# Minibinder mutants against barstar (barnase inhibitor) domain-containing protein from Betaproteobacteria

Target: MALGALEAILEDGRGGVWFVPAASPAAVKTVAKGAGFAYFHIEGKNIGRKEQFLNAAATAMRFPGHFGHNWDALEECLTDMDGIEGDGYVIYYDHIDGLMTAHPDQFETLVEICRDAVASWKEEGTAMVVLFSGSKAPKGVSKLKEKAED

Starting binder: SREALEAFLARARARLEDFVEFVVEALEAVREEGMDPAFVARYIAGGAQNFIFDLEDDLADYLNGNPFPSPESRRARRRRRRAQ

Predicted starting complex, target first:
Amino acid sequence: MALGALEAILEDGRGGVWFVPAASPAAVKTVAKGAGFAYFHIEGKNIGRKEQFLNAAATAMRFPGHFGHNWDALEECLTDMDGIEGDGYVIYYDHIDGLMTAHPDQFETLVEICRDAVASWKEEGTAMVVLFSGSKAPKGVSKLKEKAED
Amino acid sequence: SREALEAFLARARARLEDFVEFVVEALEAVREEGMDPAFVARYIAGGAQNFIFDLEDDLADYLNGNPFPSPESRRARRRRRRAQ
Repeated sequence: MALGALEAILEDGRGGVWFVPAASPAAVKTVAKGAGFAYFHIEGKNIGRKEQFLNAAATAMRFPGHFGHNWDALEECLTDMDGIEGDGYVIYYDHIDGLMTAHPDQFETLVEICRDAVASWKEEGTAMVVLFSGSKAPKGVSKLKEKAED
Repeated sequence: SREALEAFLARARARLEDFVEFVVEALEAVREEGMDPAFVARYIAGGAQNFIFDLEDDLADYLNGNPFPSPESRRARRRRRRAQ
């Protein structure tokens, strides 16, 4: 279902920010790594505020020790992934409901940062794919739809 | 040089370890998540191809005296190779 659509966008080299039906991190990782993409999982179960998200992201993507824990620093790290090999990047943030419900404005900021990072990588010819899952799609984030089969 | 050869071998070992880990996790997706074994087999085959391409690129870079190339240049080379 959504995993087939993920496979298609990775093969096409399309970056973007999407909402997906809940899928296990292992399944998403399998598709991403099979396509040659680097994969990062941000587990959202215990994330209800900005600092918790930034800590989780820093851990998952192994941001450098001088990472300033703020939105600007996050954007800088997402647009500078030195030393990480792959045809592109897949970032999967599941269980988004805690942060999105408690701090919707902060989540909106996160979405815009992700979009800016995706656009930055597209200019360099590299796909960055950011996937969210949870009870409800974030404002302004399209659902990843099953590609029509031939 | 000895240092460059040792770096190549260390990178090759790390790539093999990463690939083995990937295979294990992919098989867990079949067992734990009910993924179609045929789909998983295809993704494992893709991973194996990626492993071979990376190893070939490492060897070429070592032979050309550039044992630590940028990931960006690697991505471009892999894309061209896959398009063939």

Nothing was tested at the bench, so all structures and effects on binding described here are a model's predictions.

## E33D

E33D ranked better than the starting design and became the parent. Binder E33, in helix 1, had rested against target loop residue S24, and the shorter aspartate hydrogen-bonded to it, probably because its carboxylate sat better for the serine. Binder helix 3 also gained contacts: P71 with target D82, R74 with target E85, and R79 with the backbone of target E124.

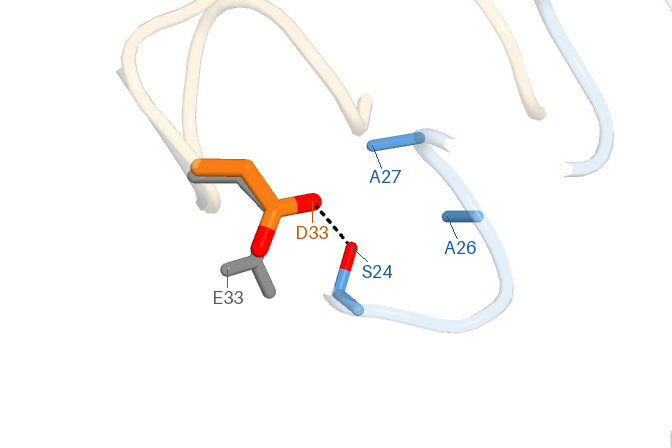
E33D near target S24, A26 and A27, with the old side chain in gray, the new one in orange and target residues in blue. Dashes in these pictures mark polar contacts in a single prediction; only those that persist from model to model count as bonds in the text.

## A26L

A26L was predicted to impair binding severely. In the parent, the methyl group of binder A26 in helix 1 lay against target T30. With leucine there, the model could not place the binder reliably, which suggested too little room for a larger side chain.

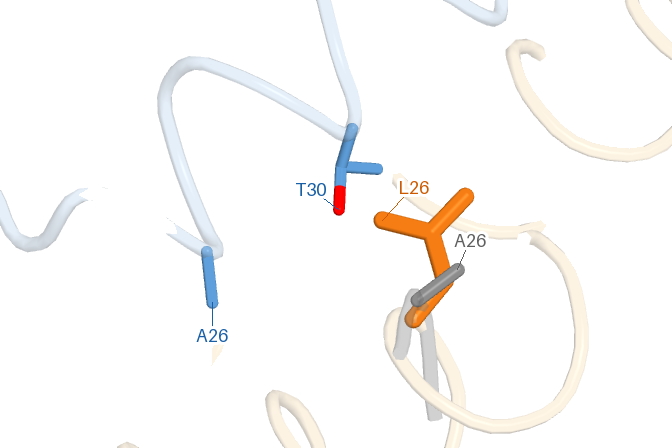
A26L, laid onto the parent's pose, with target A26 and T30.

## R11K/G47T

R11K/G47T came out behind in the prediction. Binder R11 in helix 1 had only grazed target E85, as had binder G47 in helix 2 with target K33 and G34. The mutant had no dependable docking arrangement. A branched threonine may have crowded the target helix, but these faint contacts did not establish which mutation was responsible.

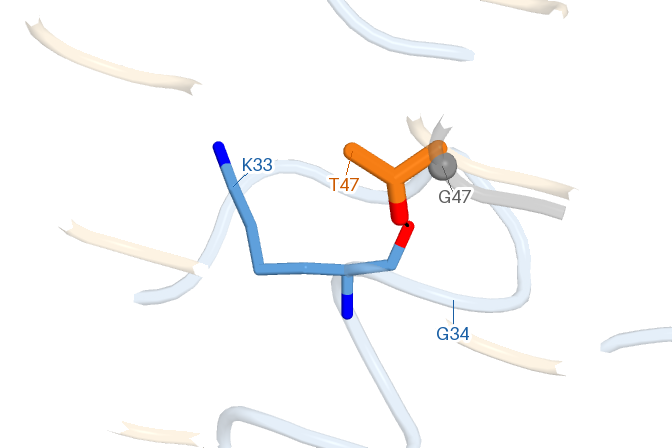
G47T with target K33 and G34.

## R15H/R78N

The modelled interaction got much weaker with R15H/R78N. Binder R15 in helix 1 had formed a salt bridge with target E85, while binder R78 in helix 3 lay along target G86 and D87 and paired with the latter's charge. Both replacements were shorter and largely or wholly uncharged. Losing attraction to this acidic loop could explain why the binder's position became uncertain.

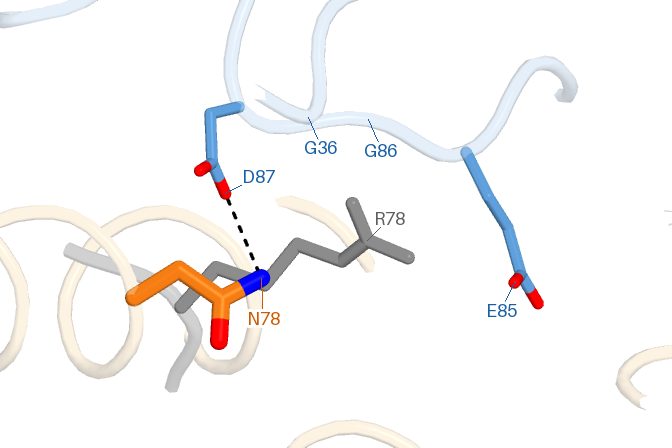
R78N with target G36, E85, G86 and D87.

## R15A/A29S

R15A/A29S ranked worse than the parent and gave no trustworthy pose. Alanine could not maintain the salt bridge from binder R15 to target E85. Binder A29, also in helix 1, had lightly brushed target A26, A27 and T30, where a serine hydroxyl might find few partners. Either change could have contributed.

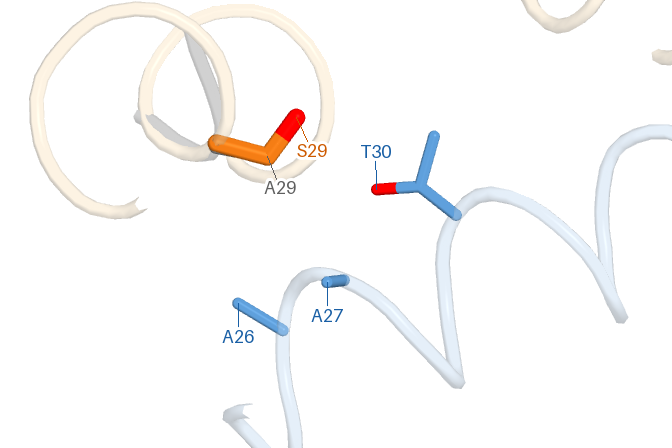
A29S with target A26, A27 and T30.

## E25Y/R82N

E25Y/R82N was expected to hurt binding. Binder E25 in helix 1 had made a salt bridge with target K29. Binder R82 in helix 3 had made one with target D87 and hydrogen-bonded to the backbone of target A35. Neutral replacements removed charge pairing at both sites, a plausible reason that the model found no convincing placement.

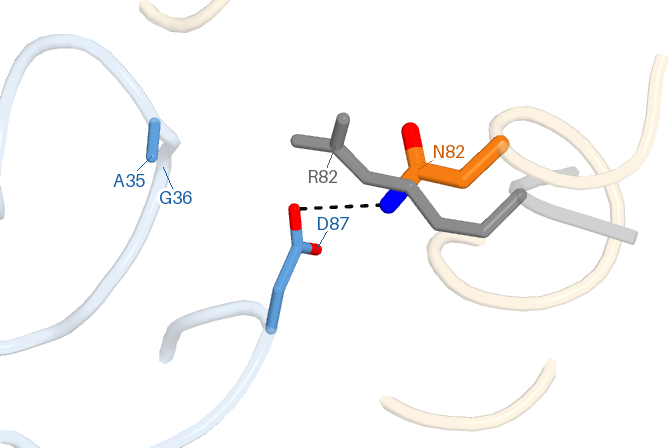
R82N with target A35, G36 and D87.

## A26V/R82K

With A26V/R82K, the modelled interaction got weaker and the pose was unresolved. Valine added branched bulk where binder A26 met target T30. Lysine kept the charge of binder R82 but lacked the guanidinium group that had linked target D87 and the A35 backbone. Crowding, lost hydrogen bonding or both may have mattered.

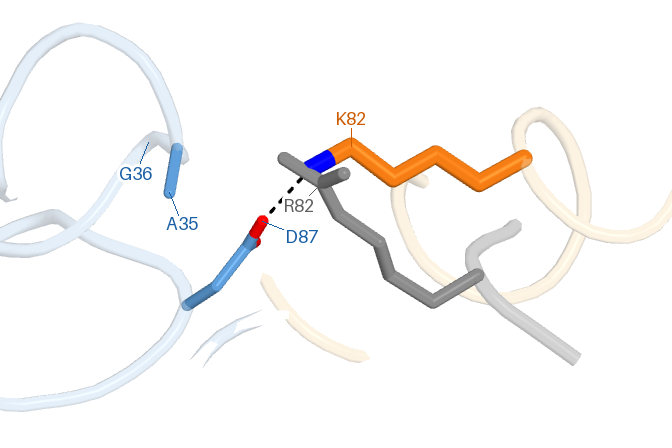
R82K with target A35, G36 and D87.

## R82A

R82A came out behind in the prediction, again without a reliable pose. Alanine could reach neither target D87 nor the backbone of target A35. As a single mutation, it showed that binder R82 mattered to the model in its own right, probably by tying helix 3 to both sites.

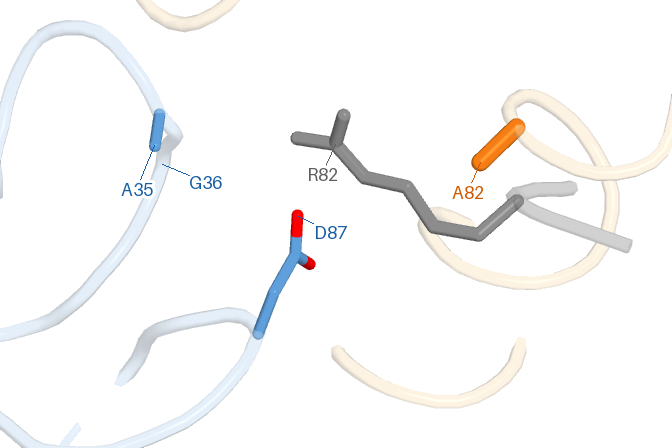
R82A with target A35, G36 and D87.

## A26Q/Y43W

A26Q/Y43W ranked far worse, and its docking could not be determined. Binder Y43 in helix 2 had hydrogen-bonded to target E7 and leaned against target E7, T30 and V31. Tryptophan removed the hydroxyl and enlarged the ring, while glutamine lengthened binder residue 26 beside the same T30. The combination may have overfilled this patch.

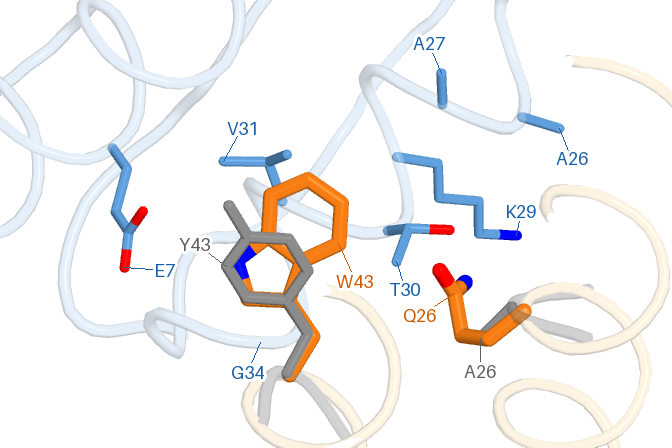
Y43W and A26Q, laid onto the parent's pose, with target E7, A26, A27, K29, T30, V31 and G34.

## R15K/R82G

R15K/R82G was predicted to impair binding greatly, and the binder had no well-defined placement. Lysine kept a positive charge at binder position 15, though with less reach toward target E85. Glycine removed the binder side chain that had engaged target A35 and D87, and may have loosened the end of helix 3. The cost of the lysine itself remained unknown.

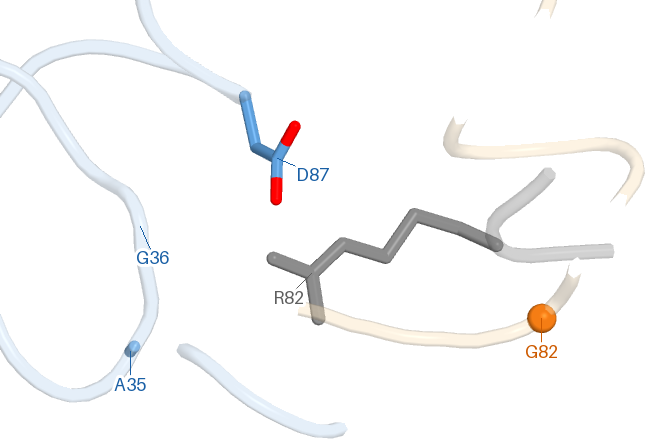
R82G with target A35, G36 and D87.

## Y43A/E72R

The modelled interaction got much stronger with Y43A/E72R, which replaced E33D alone as the parent and retained that mutation. Binder A43 kept contact with target T30 but gave up the tyrosine's contacts with target E7 and V31. Nearby binder F39 now met target L3, E7 and V31, perhaps because helix 2 could settle closer.

In helix 3, binder E72 had had no lasting partner, though in the starting design it sat near the like charge of target E124. Arginine formed a salt bridge with that residue. Binder R74, R75 and R78 lost contact with target E85, W121 and G86, respectively. Better fit and better charge matching were both plausible, and neither mutation was tried alone.

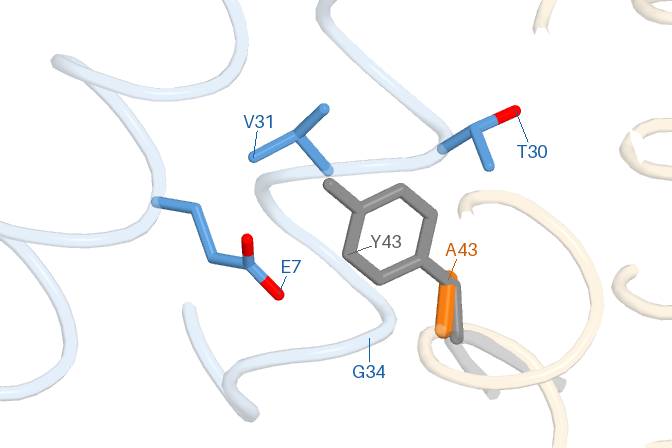
Y43A with target E7, T30, V31 and G34.

## F22H

F22H ranked about level with the parent and was not kept. Binder F22 in helix 1 had covered target T30, K33 and G34, and histidine still reached T30 and K33. Binder R75 lost a hydrogen bond to the backbone of target G86. A smaller, more polar ring apparently served this surface about as well.

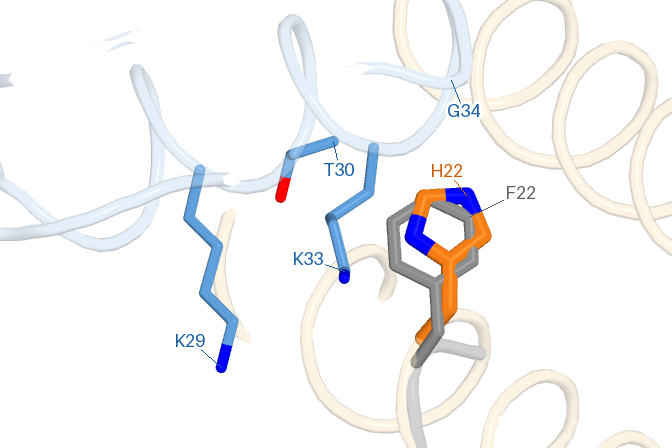
F22H with target K29, T30, K33 and G34.

## F39L/N50F

F39L/N50F was predicted to improve binding and was carried forward. Both positions lay in binder helix 2. L39 kept the phenylalanine's contacts with hydrophobic target L3 and V31 while withdrawing from charged E7. Binder N50 had hydrogen-bonded to the backbone of target K33, whereas F50 lay against target A35, G36 and D87.

Binder R75 lost its contact with target T126, including a hydrogen bond. The ring at position 50 may have buried enough surface to compensate, although the leucine could also have contributed.

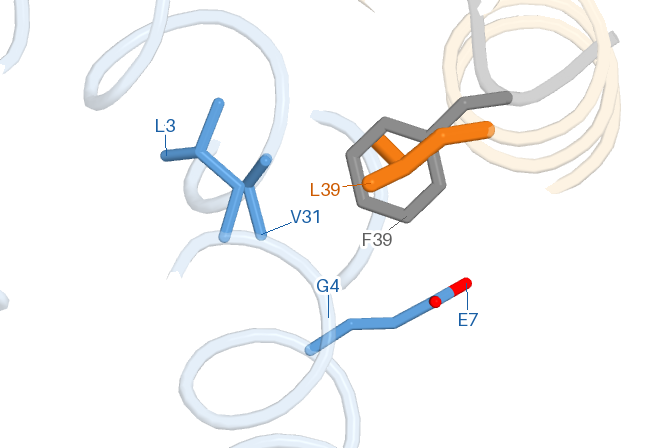
F39L with target L3, G4, E7 and V31.

## A14E/R15H

A14E/R15H was expected to hurt binding. Binder position 14 made no persistent target contact as either residue, and H15 lost the arginine's salt bridge with target E85. Binder P71 also lost contact with target I84. Binder F22 regained target G34 and binder D54 moved away from the like charge of target E85, but evidently neither was enough. The missing salt bridge was a likely cause, possibly compounded by the added negative charge.

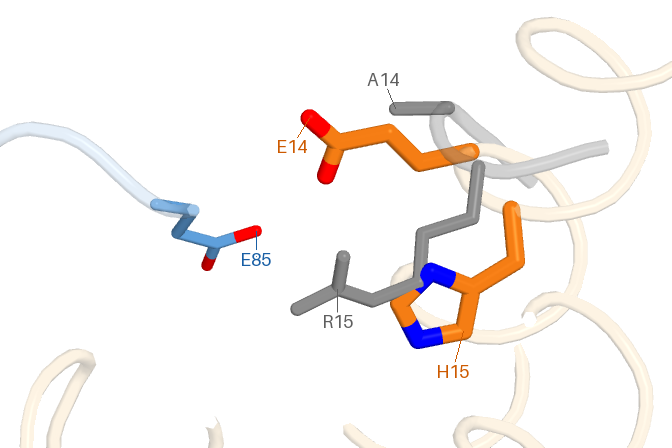
R15H and A14E with target E85.

## M35L/D61A

M35L/D61A came out ahead in the prediction and became the new parent. Binder M35, in the loop between helices 1 and 2, had touched target L3, A27 and T30, and leucine kept A27 and T30. Binder position 61 in helix 2 had no consistent target contact before or after.

Binder R75 recovered its hydrogen bond to target T126 and binder R78 gained one to the backbone of target G36, while binder F50 and P71 lost contact with target D87 and D82, respectively. These shifts, or less negative charge facing an acidic target, may have helped. Contacts at the mutated positions did not explain the gain.

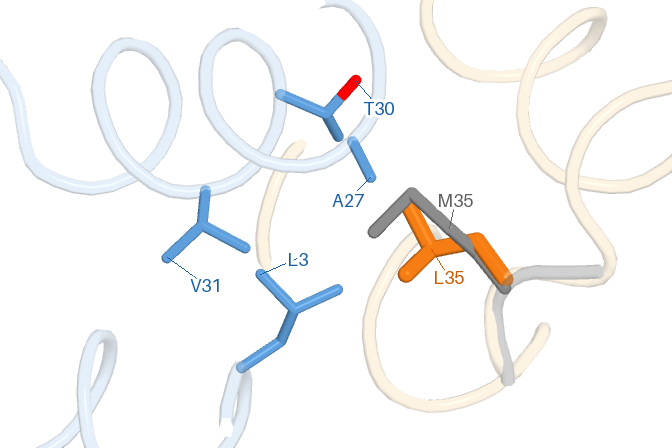
M35L with target L3, A27, T30 and V31.

## F22H/S70T

F22H/S70T ranked worse than the parent. Binder H22 touched target T30 and K33 as phenylalanine had, and binder position 70, in the loop before helix 3, had no stable target contact either way. Binder R78 lost its hydrogen bond to the target G36 backbone, while binder R75 gained one to the target I84 backbone and binder E25 leaned onto target K29. The earlier neutral result for F22H cast suspicion on S70T, but the parent had since changed and the contacts offered no clear cause.

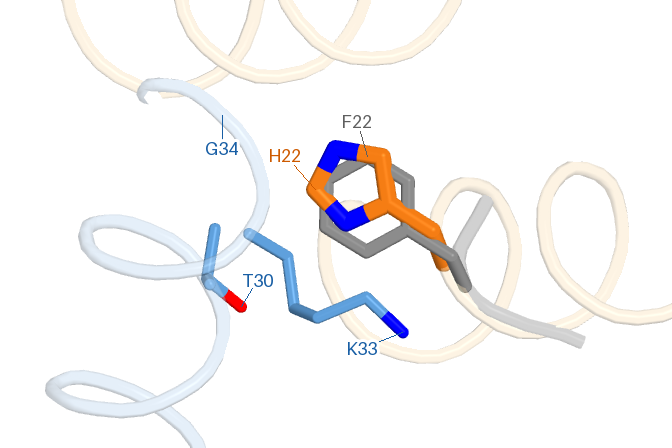
F22H with target T30, K33 and G34.

## F22H/F53E

F22H/F53E left predicted binding essentially unchanged, so the parent stayed. Binder H22 again met target T30 and K33, and binder position 53 in helix 2 made no sustained contact as either residue. Binder E25 moved against target K29, while binder R75 and R78 lost their hydrogen bonds to target T126 and G36. The G36 bond therefore seemed dispensable, and unlikely by itself to explain the F22H/S70T result.

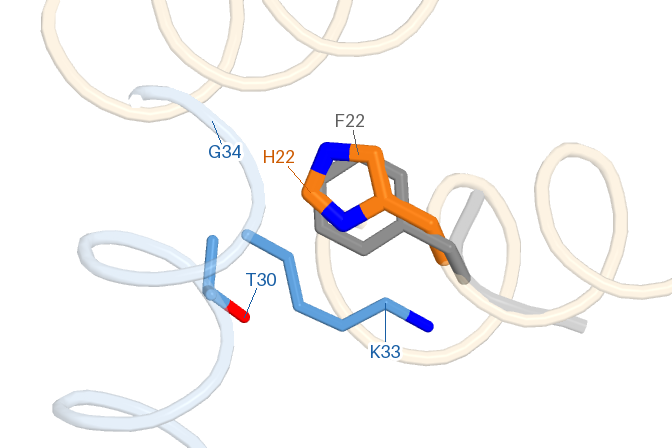
F22H with target T30, K33 and G34.

## The resulting design

The best design overall was E33D/M35L/F39L/Y43A/N50F/D61A/E72R. It ranked far better than the start and had a confidently predicted interface.

Final binder: SREALEAFLARARARLEDFVEFVVEALEAVREDGLDPALVARAIAGGAQFFIFDLEDDLAAYLNGNPFPSPRSRRARRRRRRAQ

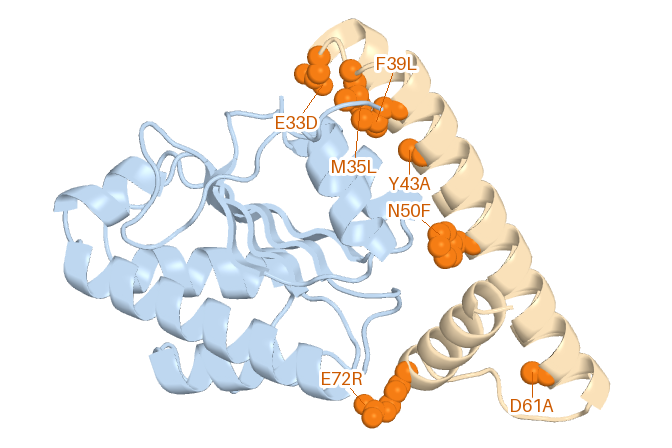
The whole final complex, with the target in pale blue, the binder in pale orange and side chains that differ from the start as orange spheres.

## What the target wants from a binder

The predictions favored positive charge facing the target's acidic loop and E124. Binder R15 and R74 paired with target E85, R78 and R82 with target D87, and R72 with target D82 and E124. Binder R75 hydrogen-bonded to target G86, Y89 and T126, R79 bonded to the target G125 backbone, and P71 lay against target G83 to E85. Every mutant that replaced binder R15 or R82 fell behind, even with lysine, although only R82 was changed alone.

Around target T30, the predictions favored small side chains, with alanine at binder positions 26 and 43. Hydrophobic residues surrounded them: binder L35 against target A27 and T30, L39 against target L3 and V31, and F50 against target A35 and G36. Binder position 22 accepted phenylalanine or histidine. Polar partners completed the interface, with binder D33 at target S24, E25 at target K29 and R42 at target E7.

The changes to avoid, by these predictions, were enlarging binder residue 26 and removing the arginines facing target E85 and D87. Extra bulk at binder positions 43 and 47 and an acid near target E124 also looked unfavorable, though that evidence came only from double mutants.